# Mutating a minibinder against a Vibrionaceae phage tail terminator protein

The target is a phage tail terminator protein from Vibrionaceae.

Target sequence: MIVNTLVRNQVVDRLERTLPPERAITVISGWQVIDANQDTPAILVYQDTGDLNEQYVSDDERYDGLLMVSVYCAGTSSDDELDVIGELVREALPQRTRFPGVCTLYRNAFQYERSESGVYRALHLTHPYQSEQS

Starting minibinder: MVRVHIIYDPRTDKFMVIPESSPVARIHLRHARRQGARIKTLEVPREAYLAVEEFRARARRIAERLRRER

Backbone model:
């Protein structure tokens, strides 16, 4: 659905404009495989198709969805580094951030993921949204 | 025993490792399948999974096998 592309791109654009460039954080629109050695610190901005149900197509004017903003750092990093980047994301996307003509975005939940096998550490941030596309 | 998924993307030649216990494991597997990534699922002793450098080397070798498969 085109509205999902617009939501991802608006959030990516916001993050690219507001995150400090000296941190060299790669922001990615959509899910993709990332390499912990080459791509971190990275932020993936993606929807889970499993969370999209029939209510997204019940009204061509509006959809409810769930946007994931997942922060990845190298496995040798720390939760403190994840927290620094997570706070920058939180500040870039305040509660009820509006992208006019696209959506209103909310902050809902967080979940840490630790891969002690040395691949990565992650902080997954969940953002429900209401589409404004008509 | 720990169930772990190695996800290899033939378009970019990258791989990632995600344990079944990850809160996003199902989401990542769905996206990986939709995008044509190649997946190998292992069950390994917890000690082997936590041996960071050794497990990463094992995962790299598996990704190389996945690169060669069709």
């Amino acid at each position: 659905m085109i509205v999902n592309t617009l939501v991802r791109n608006q959030v990516v654009d916001r993050l690219e404009r507001t995150l400090p460039p000296e941190r060299a954080i790669t922001v990615i629109s959509g899910w993709q495989v990332i390499d912990a050695n080459q791509d971190t610190p990275a932020i993936l901005v993606y929807q889970d198709t499993g969370d999209l149900n029939e209510q997204y197509v019940s009204d061509d004017e509006r959809y409810d969805g769930l946007l994931m903003v997942s922060v990845y750092c190298a496995g040798t990093s720390s939760d403190d580094e994840l927290d620094v980047i997570g706070e920058l994301v939180r500040e870039a996307l305040p509660q009820r951030t509006r992208f006019p003509g696209v959506c209103t975005l909310y902050r809902n939940a967080f979940q840490y993921e630790r891969s002690e096998s040395g691949v990565y550490r992650a902080l997954h941030l969940t953002h429900p949204y209401q589409s404004e596309q008509s | 025993m720990v169930r772990v998924h190695i996800i290899y993307d033939p378009r970019t030649d990258k791989f990632m490792v995600i344990p079944e216990s990850s809160p996003v494991a199902r989401i990542h597997l769905r996206h990986a399948r939709r995008q044509g990534a190649r997946i190998k699922t292992l069950e390994v002793p917890r000690e082997a999974y936590l041996a960071v450098e050794e497990f990463r080397a094992r995962a790299r070798r598996i990704a190389e096998r996945l690169r060669r498969e069709r």

Every structure and every effect on binding here comes from a computational prediction, and none is measured.

## 1. Mutant K14H, F15K, M16I, V52K

The predicted effect of K14H, F15K, M16I and V52K on binding is strongly negative. In the starting design, the binder's second strand has Lys14 salt-bridged to target Asp39, Phe15 at the fringe of the interface and Met16 against target Val33. Val52, in the third helix, meets target Ser117.

The mutant cannot be placed reliably, so its contacts are unknown. Losing the positive charge opposite Asp39 is one possible cause among several. The starting design remains the template for the next mutations.

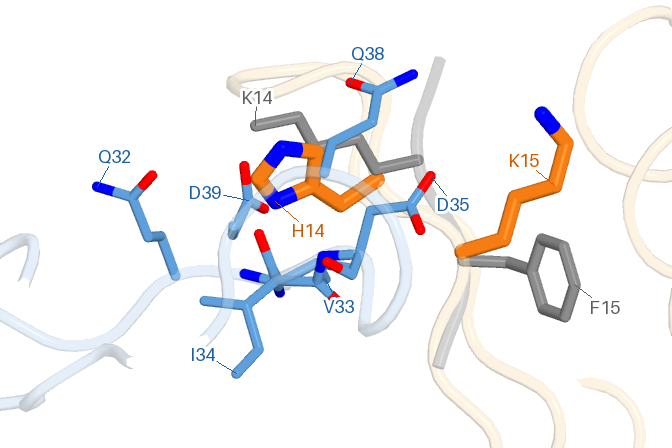
K14H and F15K overlaid on the template's pose, with old side chains in gray, new ones in orange and target residues, including Val33, Asp35 and Asp39, in blue. Dashes in these pictures mark polar contacts in a single prediction; a bond that most other predictions lack is treated as absent in the text.

## 2. Mutant E69L

Annotation for E69L: predicted to be affinity-enhancing. Position 69 lies in a loop at the binder's C-terminal end, where neither glutamate nor leucine keeps in contact with the target. Elsewhere, binder Lys14 stops resting against target Asp35. The contacts do not explain the gain. This mutant becomes the template.

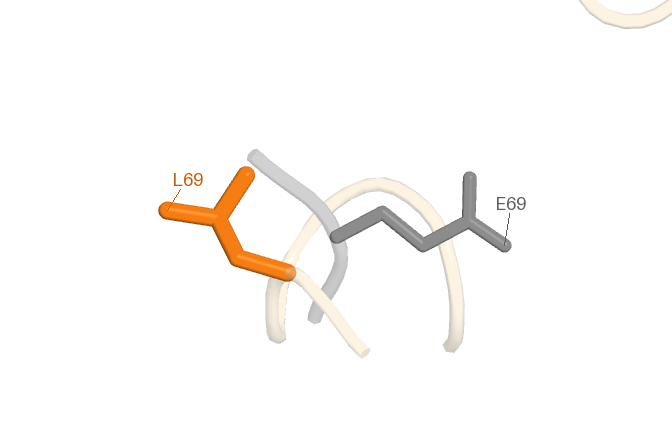
E69L, with no target residue near enough to be drawn.

## 3. Mutant I27F, Y49I

With I27F and Y49I, predicted binding goes down. Binder Ile27, in the first helix, lies against target Tyr46 and Asp48, and Phe27 extends that reach to Met68. In the second helix, Ile49 keeps the tyrosine's contact with target Ser117 and adds Glu116.

Touching more of the target does not guarantee a better fit. The rigid ring may suit position 27 poorly, or the tyrosine may be missed at 49. The template stays as it is.

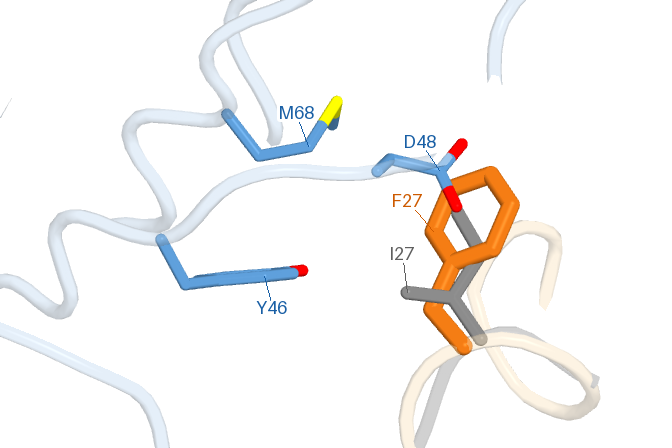
I27F beside target Tyr46, Asp48 and Met68.

## 4. Mutant K14R, F15Y, S22K, V52S

Basically, K14R, F15Y, S22K and V52S push predicted binding sharply downward. In the template, binder loop residue Ser22 hydrogen-bonds to target Glu113, Lys14 pairs with target Asp39, and Val52 touches target Ser117.

Arginine at 14 and lysine at 22 look compatible with those acidic partners, yet no dependable binding mode emerges. Side-chain length and geometry may matter as much as charge, though the other mutations could equally be responsible. None is kept.

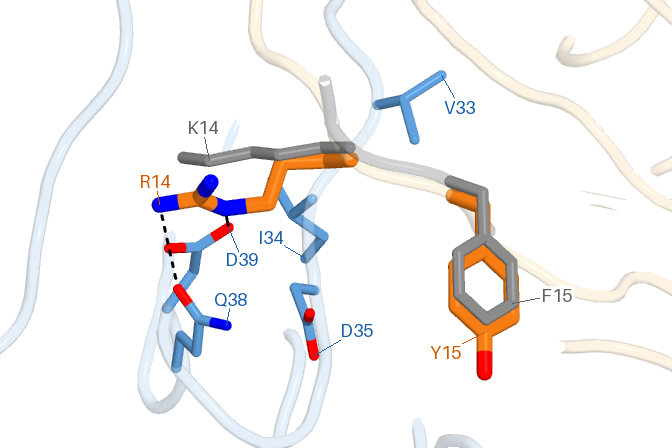
K14R and F15Y near target Val33, Ile34, Asp35 and Asp39.

## 5. Mutant I27V, Q35V, R46K, R56G

The computed effect of I27V, Q35V, R46K and R56G on binding is negative. Binder Val27 keeps the isoleucine's partners. Val35, also in the first helix, still touches target Trp31 but lacks the amide through which Gln35 hydrogen-bonds to its backbone. Lys46, in the second helix, drops the arginine's salt bridge to target Glu116, and Gly56 gives up a faint contact with target Gly118 and Val119.

The lost polar interactions are plausible costs, and glycine may also loosen the third helix. The template is unchanged.

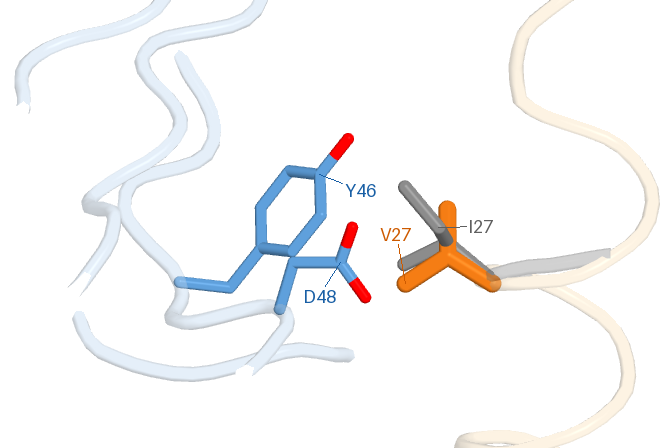
I27V beside target Tyr46 and Asp48.

## 6. Mutant H31M, V52T

Annotation for H31M with V52T: predicted to be affinity-reducing. Binder His31, in the first helix, leans on target Trp31 and hydrogen-bonds to the backbone of target Gln47. Methionine keeps the tryptophan contact without that bond. Binder Thr52 gains a hydrogen bond to the backbone of target Ser117 and also touches Gly118.

Either mutation could carry the loss. One possibility is that the new bond does not repay the cost of taking threonine's hydroxyl out of water. The pair is set aside.

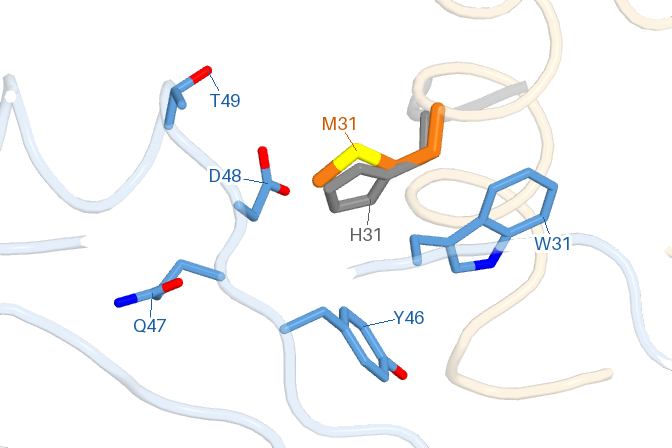
H31M among target Trp31, Tyr46 and Gln47.

## 7. Mutant V2E, H28F, L50E, R56N

What happens to modelled binding with V2E, H28F, L50E and R56N is that it falls. Binder His28, in the first helix, nestles against target Trp31 and Tyr46 while hydrogen-bonding to Trp31 and Tyr72. Phenylalanine fills the same aromatic site but cannot make those bonds, which may be the main cost.

Binder Glu2 gains a salt bridge to target Arg114, position 50 shifts from target Glu116 to Ser117, and Asn56 meets target Val119. Meanwhile, binder Arg46 loses its bridge to Glu116, another possible cost. The template stands.

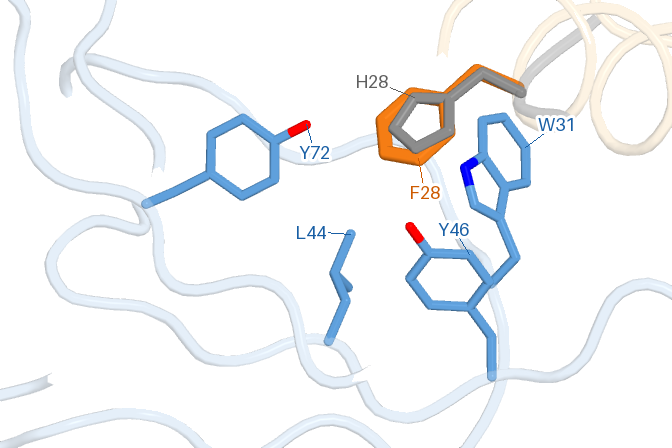
H28F among target Trp31, Leu44, Tyr46 and Tyr72.

## 8. Mutant P23I, R56Q

Basically, P23I and R56Q push expected binding downward. Binder Pro23, in the loop before the first helix, sits against target Gln111, Glu113 and His124. Isoleucine loses the Glu113 contact, while binder Gln56 picks up target Val119. Proline restricts the backbone, so it may hold this loop in a shape that suits the target. Neither mutation is carried forward.

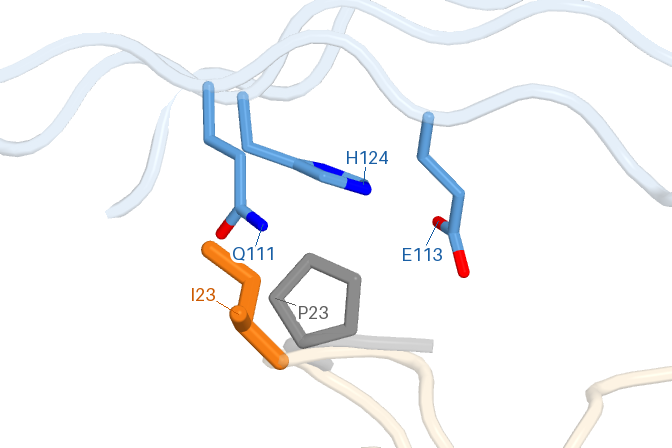
P23I facing target Gln111, Glu113 and His124.

## 9. Mutant P23L, R30H

The predicted effect of P23L and R30H on binding is negative. Binder Leu23 retains only target Gln111 from the proline's partners. In the first helix, Arg30 forms a salt bridge with target Asp48, whereas the shorter, mostly neutral histidine touches Thr49 instead.

This again fits a preference for proline at 23, although the lost charge pair could also account for it. The template does not change.

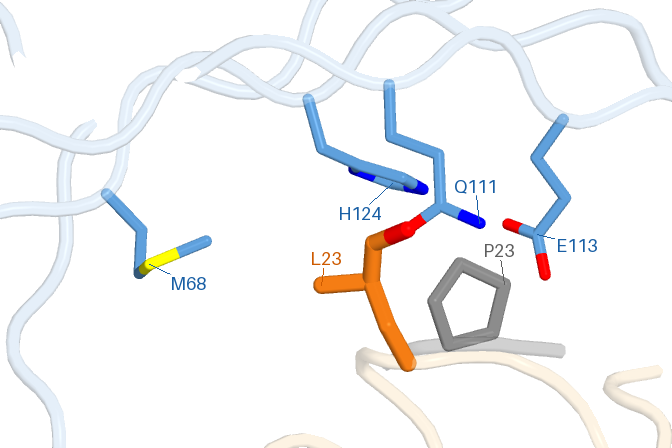
P23L near target Met68, Gln111, Glu113 and His124.

## 10. Mutant I18L, H31W

Annotation for I18L with H31W: computed to be affinity-reducing. The binder's new tryptophan keeps the contact with target Trp31 and the hydrogen bond to the Gln47 backbone, and spreads onto target Tyr46 and Thr49. In the second strand, Leu18 only grazes target Tyr120, which Ile18 meets firmly.

The loss may come from replacing a strand-favoring, beta-branched residue at 18 or from excess bulk at 31. Both mutations are dropped.

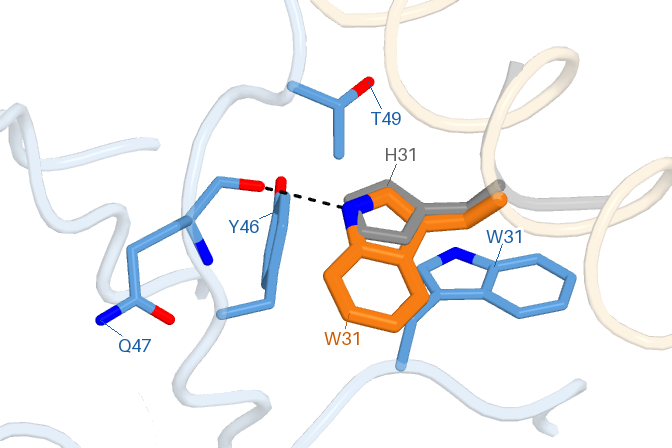
H31W among target Trp31, Tyr46, Gln47 and Thr49.

## 11. Mutant F15M, V24P, A25V, R56Y

With F15M, V24P, A25V and R56Y, predicted binding goes up. The clearest change is in the binder's third helix, where Arg56 only brushes target Gly118 and Val119. Tyr56 settles against target Asn37 and Val119 and hydrogen-bonds to Asp35, which also gains a salt bridge from binder Arg60.

Binder Met15 stays peripheral, Pro24 keeps the valine's contact with target His124, and Val25 has no lasting target partner. Tyrosine's combination of a broad ring and a hydroxyl is a likely contributor, but it is not tested alone. All four mutations enter the template.

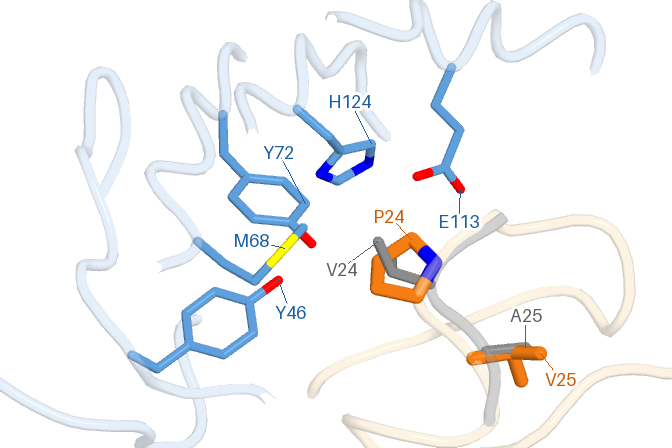
V24P and A25V near target Tyr46, Met68, Tyr72 and His124.

## 12. Mutant P24V, H31M

Basically, P24V and H31M push predicted binding upward. Binder position 24 returns to valine and still touches target His124. Met31 again rests on target Trp31 and gives up the hydrogen bond to the Gln47 backbone. Elsewhere, binder Tyr49 reaches target Gly118 and Tyr56 closes against target Asp35, while some contacts fade, including binder Ile18 with target Tyr120.

H31M is also part of the unfavorable mutant 6, so its partner mutation or the surrounding sequence probably makes the difference. The Gln47 bond appears dispensable here. This mutant becomes the template.

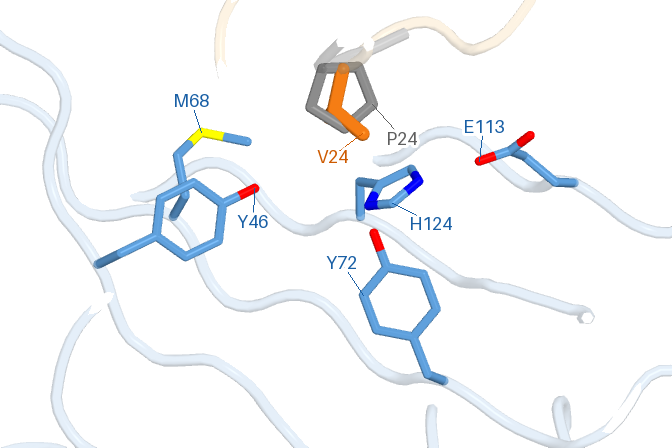
P24V near target Tyr46, Met68, Tyr72 and His124.

## 13. Mutant M15Y, S21T, V24A, Y56R

The modelled effect of M15Y, S21T, V24A and Y56R on binding is strongly negative. Binder positions 15, 21 and 24 show little change in their contacts. Arg56 touches target Val119 and hydrogen-bonds to its backbone, but abandons the tyrosine's hold on Asp35 and Asn37. The binder's second strand also loses close contact with target Ile34, Asp39 and Tyr120.

This supports a role for Tyr56, although the smaller Ala24 or bulkier Tyr15 could contribute. The template is retained.

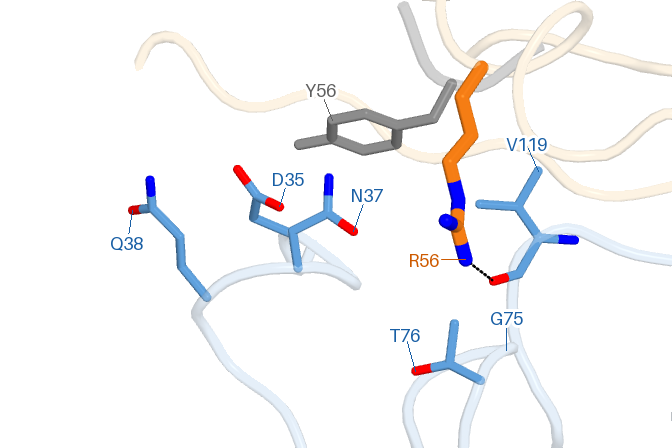
Y56R near target Asp35, Asn37 and Val119.

## 14. Mutant K14Y, M31Q

Annotation for K14Y with M31Q: predicted to be strongly affinity-reducing. The mutant's placement is too uncertain to assign contacts. Judging from the template, tyrosine removes the charge with which binder Lys14 pairs with target Asp39, and glutamine puts a polar amide where Met31 covers target Trp31. Either could be costly, and neither is kept.

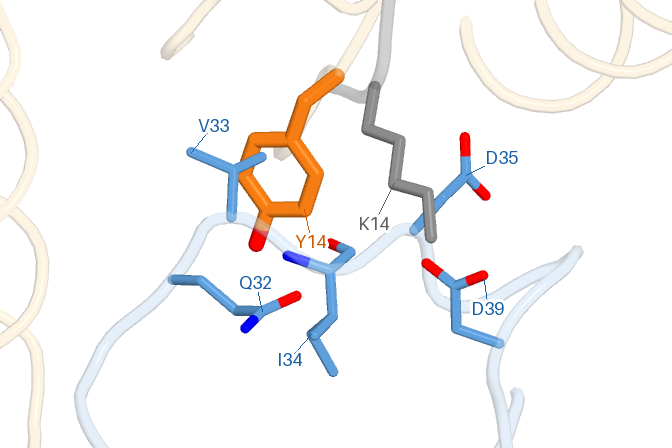
K14Y overlaid on the template's pose, near target Val33, Asp35 and Asp39.

## 15. Mutant V24I, A32K

With V24I and A32K, expected binding drops steeply. In the template, binder Val24 meets target His124, and Ala32, in the first helix, sits directly against target Trp31. No trustworthy complex emerges for the mutant. A long, charged lysine may not fit where alanine's methyl group does, though isoleucine could also crowd position 24. The template stays.

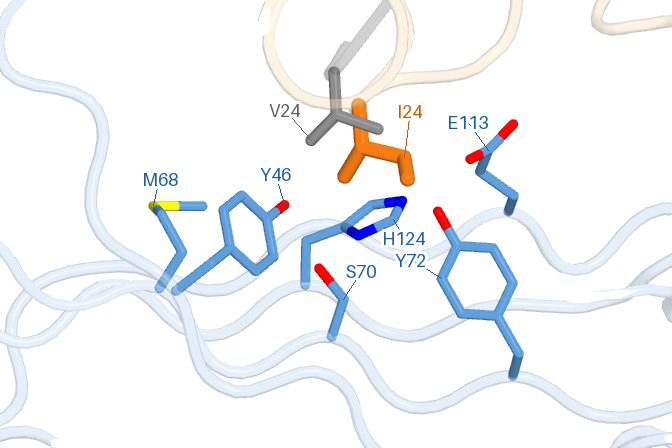
V24I overlaid on the template's pose, near target Tyr46, Met68, Tyr72 and His124.

## 16. Mutant M16F, P19F, R30I, M31F

Basically, M16F, P19F, R30I and M31F push computed binding far downward. In the binder's second strand, Phe16 leaves target Val33 and reaches Tyr72 and Tyr120, while Phe19 trades Tyr120 for Glu116 and Ser117. Binder Ile30 touches target Thr49 and forfeits the Asp48 salt bridge, and Phe31 extends from target Trp31 onto Tyr46 and Thr49.

New contacts appear elsewhere, but binder Ile27 loses target Asp48 and His28 loses target Tyr46. The added rings may be displacing an interface that already fits closely. These mutations are not adopted.

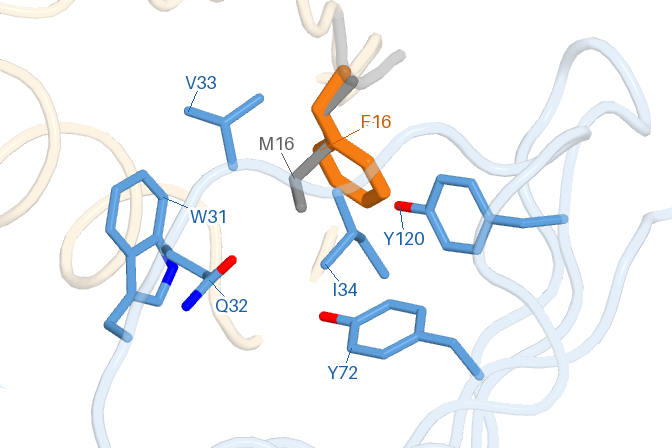
M16F among target Val33, Ile34, Tyr72 and Tyr120.

## Final design

The best design is mutant 12, which differs from the start by F15M, A25V, H31M, R56Y and E69L. It is predicted to bind far better than the starting design, and its interface is modelled with confidence.

Final sequence: MVRVHIIYDPRTDKMMVIPESSPVVRIHLRMARRQGARIKTLEVPREAYLAVEEFYARARRIAERLRRLR

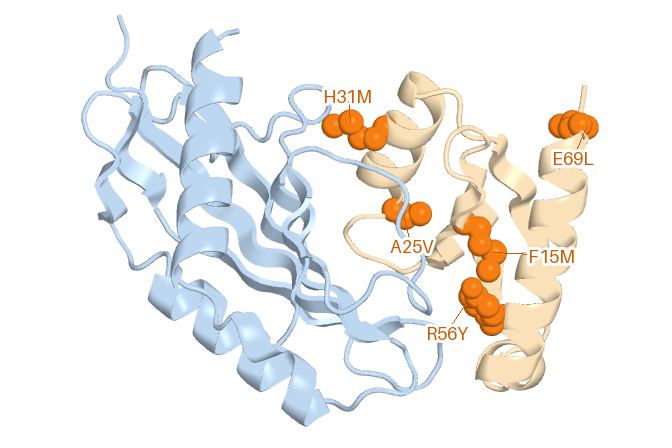
The final complex, with the target in pale blue, the binder in pale orange and side chains that differ from the start as orange spheres.

## What this target wants from a binder

Most mutations are tested in groups, so preferences at single positions are inferences.

The predictions favor a first helix fitted closely around target Trp31 and Tyr46. On the binder, that means aliphatic Ile27, flexible Met31 and small Ala32, with His28 and Gln35 supplying hydrogen bonds as well as surface contact. In the preceding loop, they favor compact Ser22, Pro23 and Val24 against target Gln111, Glu113 and His124.

For the target's acidic residues, the favored design offers positive partners: binder Lys14 for Asp39, Arg30 for Asp48 and the never-mutated Arg26 for Asp51. Binder Met16 provides a flexible hydrophobic cover for target Val33 and Ile34, while Tyr49 and Val52 lie along the target loop from Ser117 to Val119. At binder position 56, the predictions favor tyrosine, which can both lie against and hydrogen-bond to the target loop carrying Asp35 and Asn37.

They disfavor mutants that replace binder Lys14, Pro23 or Arg30, remove hydrogen bonding at 28 or 35, put lysine at 32, or introduce large rings at 16, 27 or 31. Extra contacts alone are a poor guide, since several mutants reach new parts of the target and are still predicted to bind less well.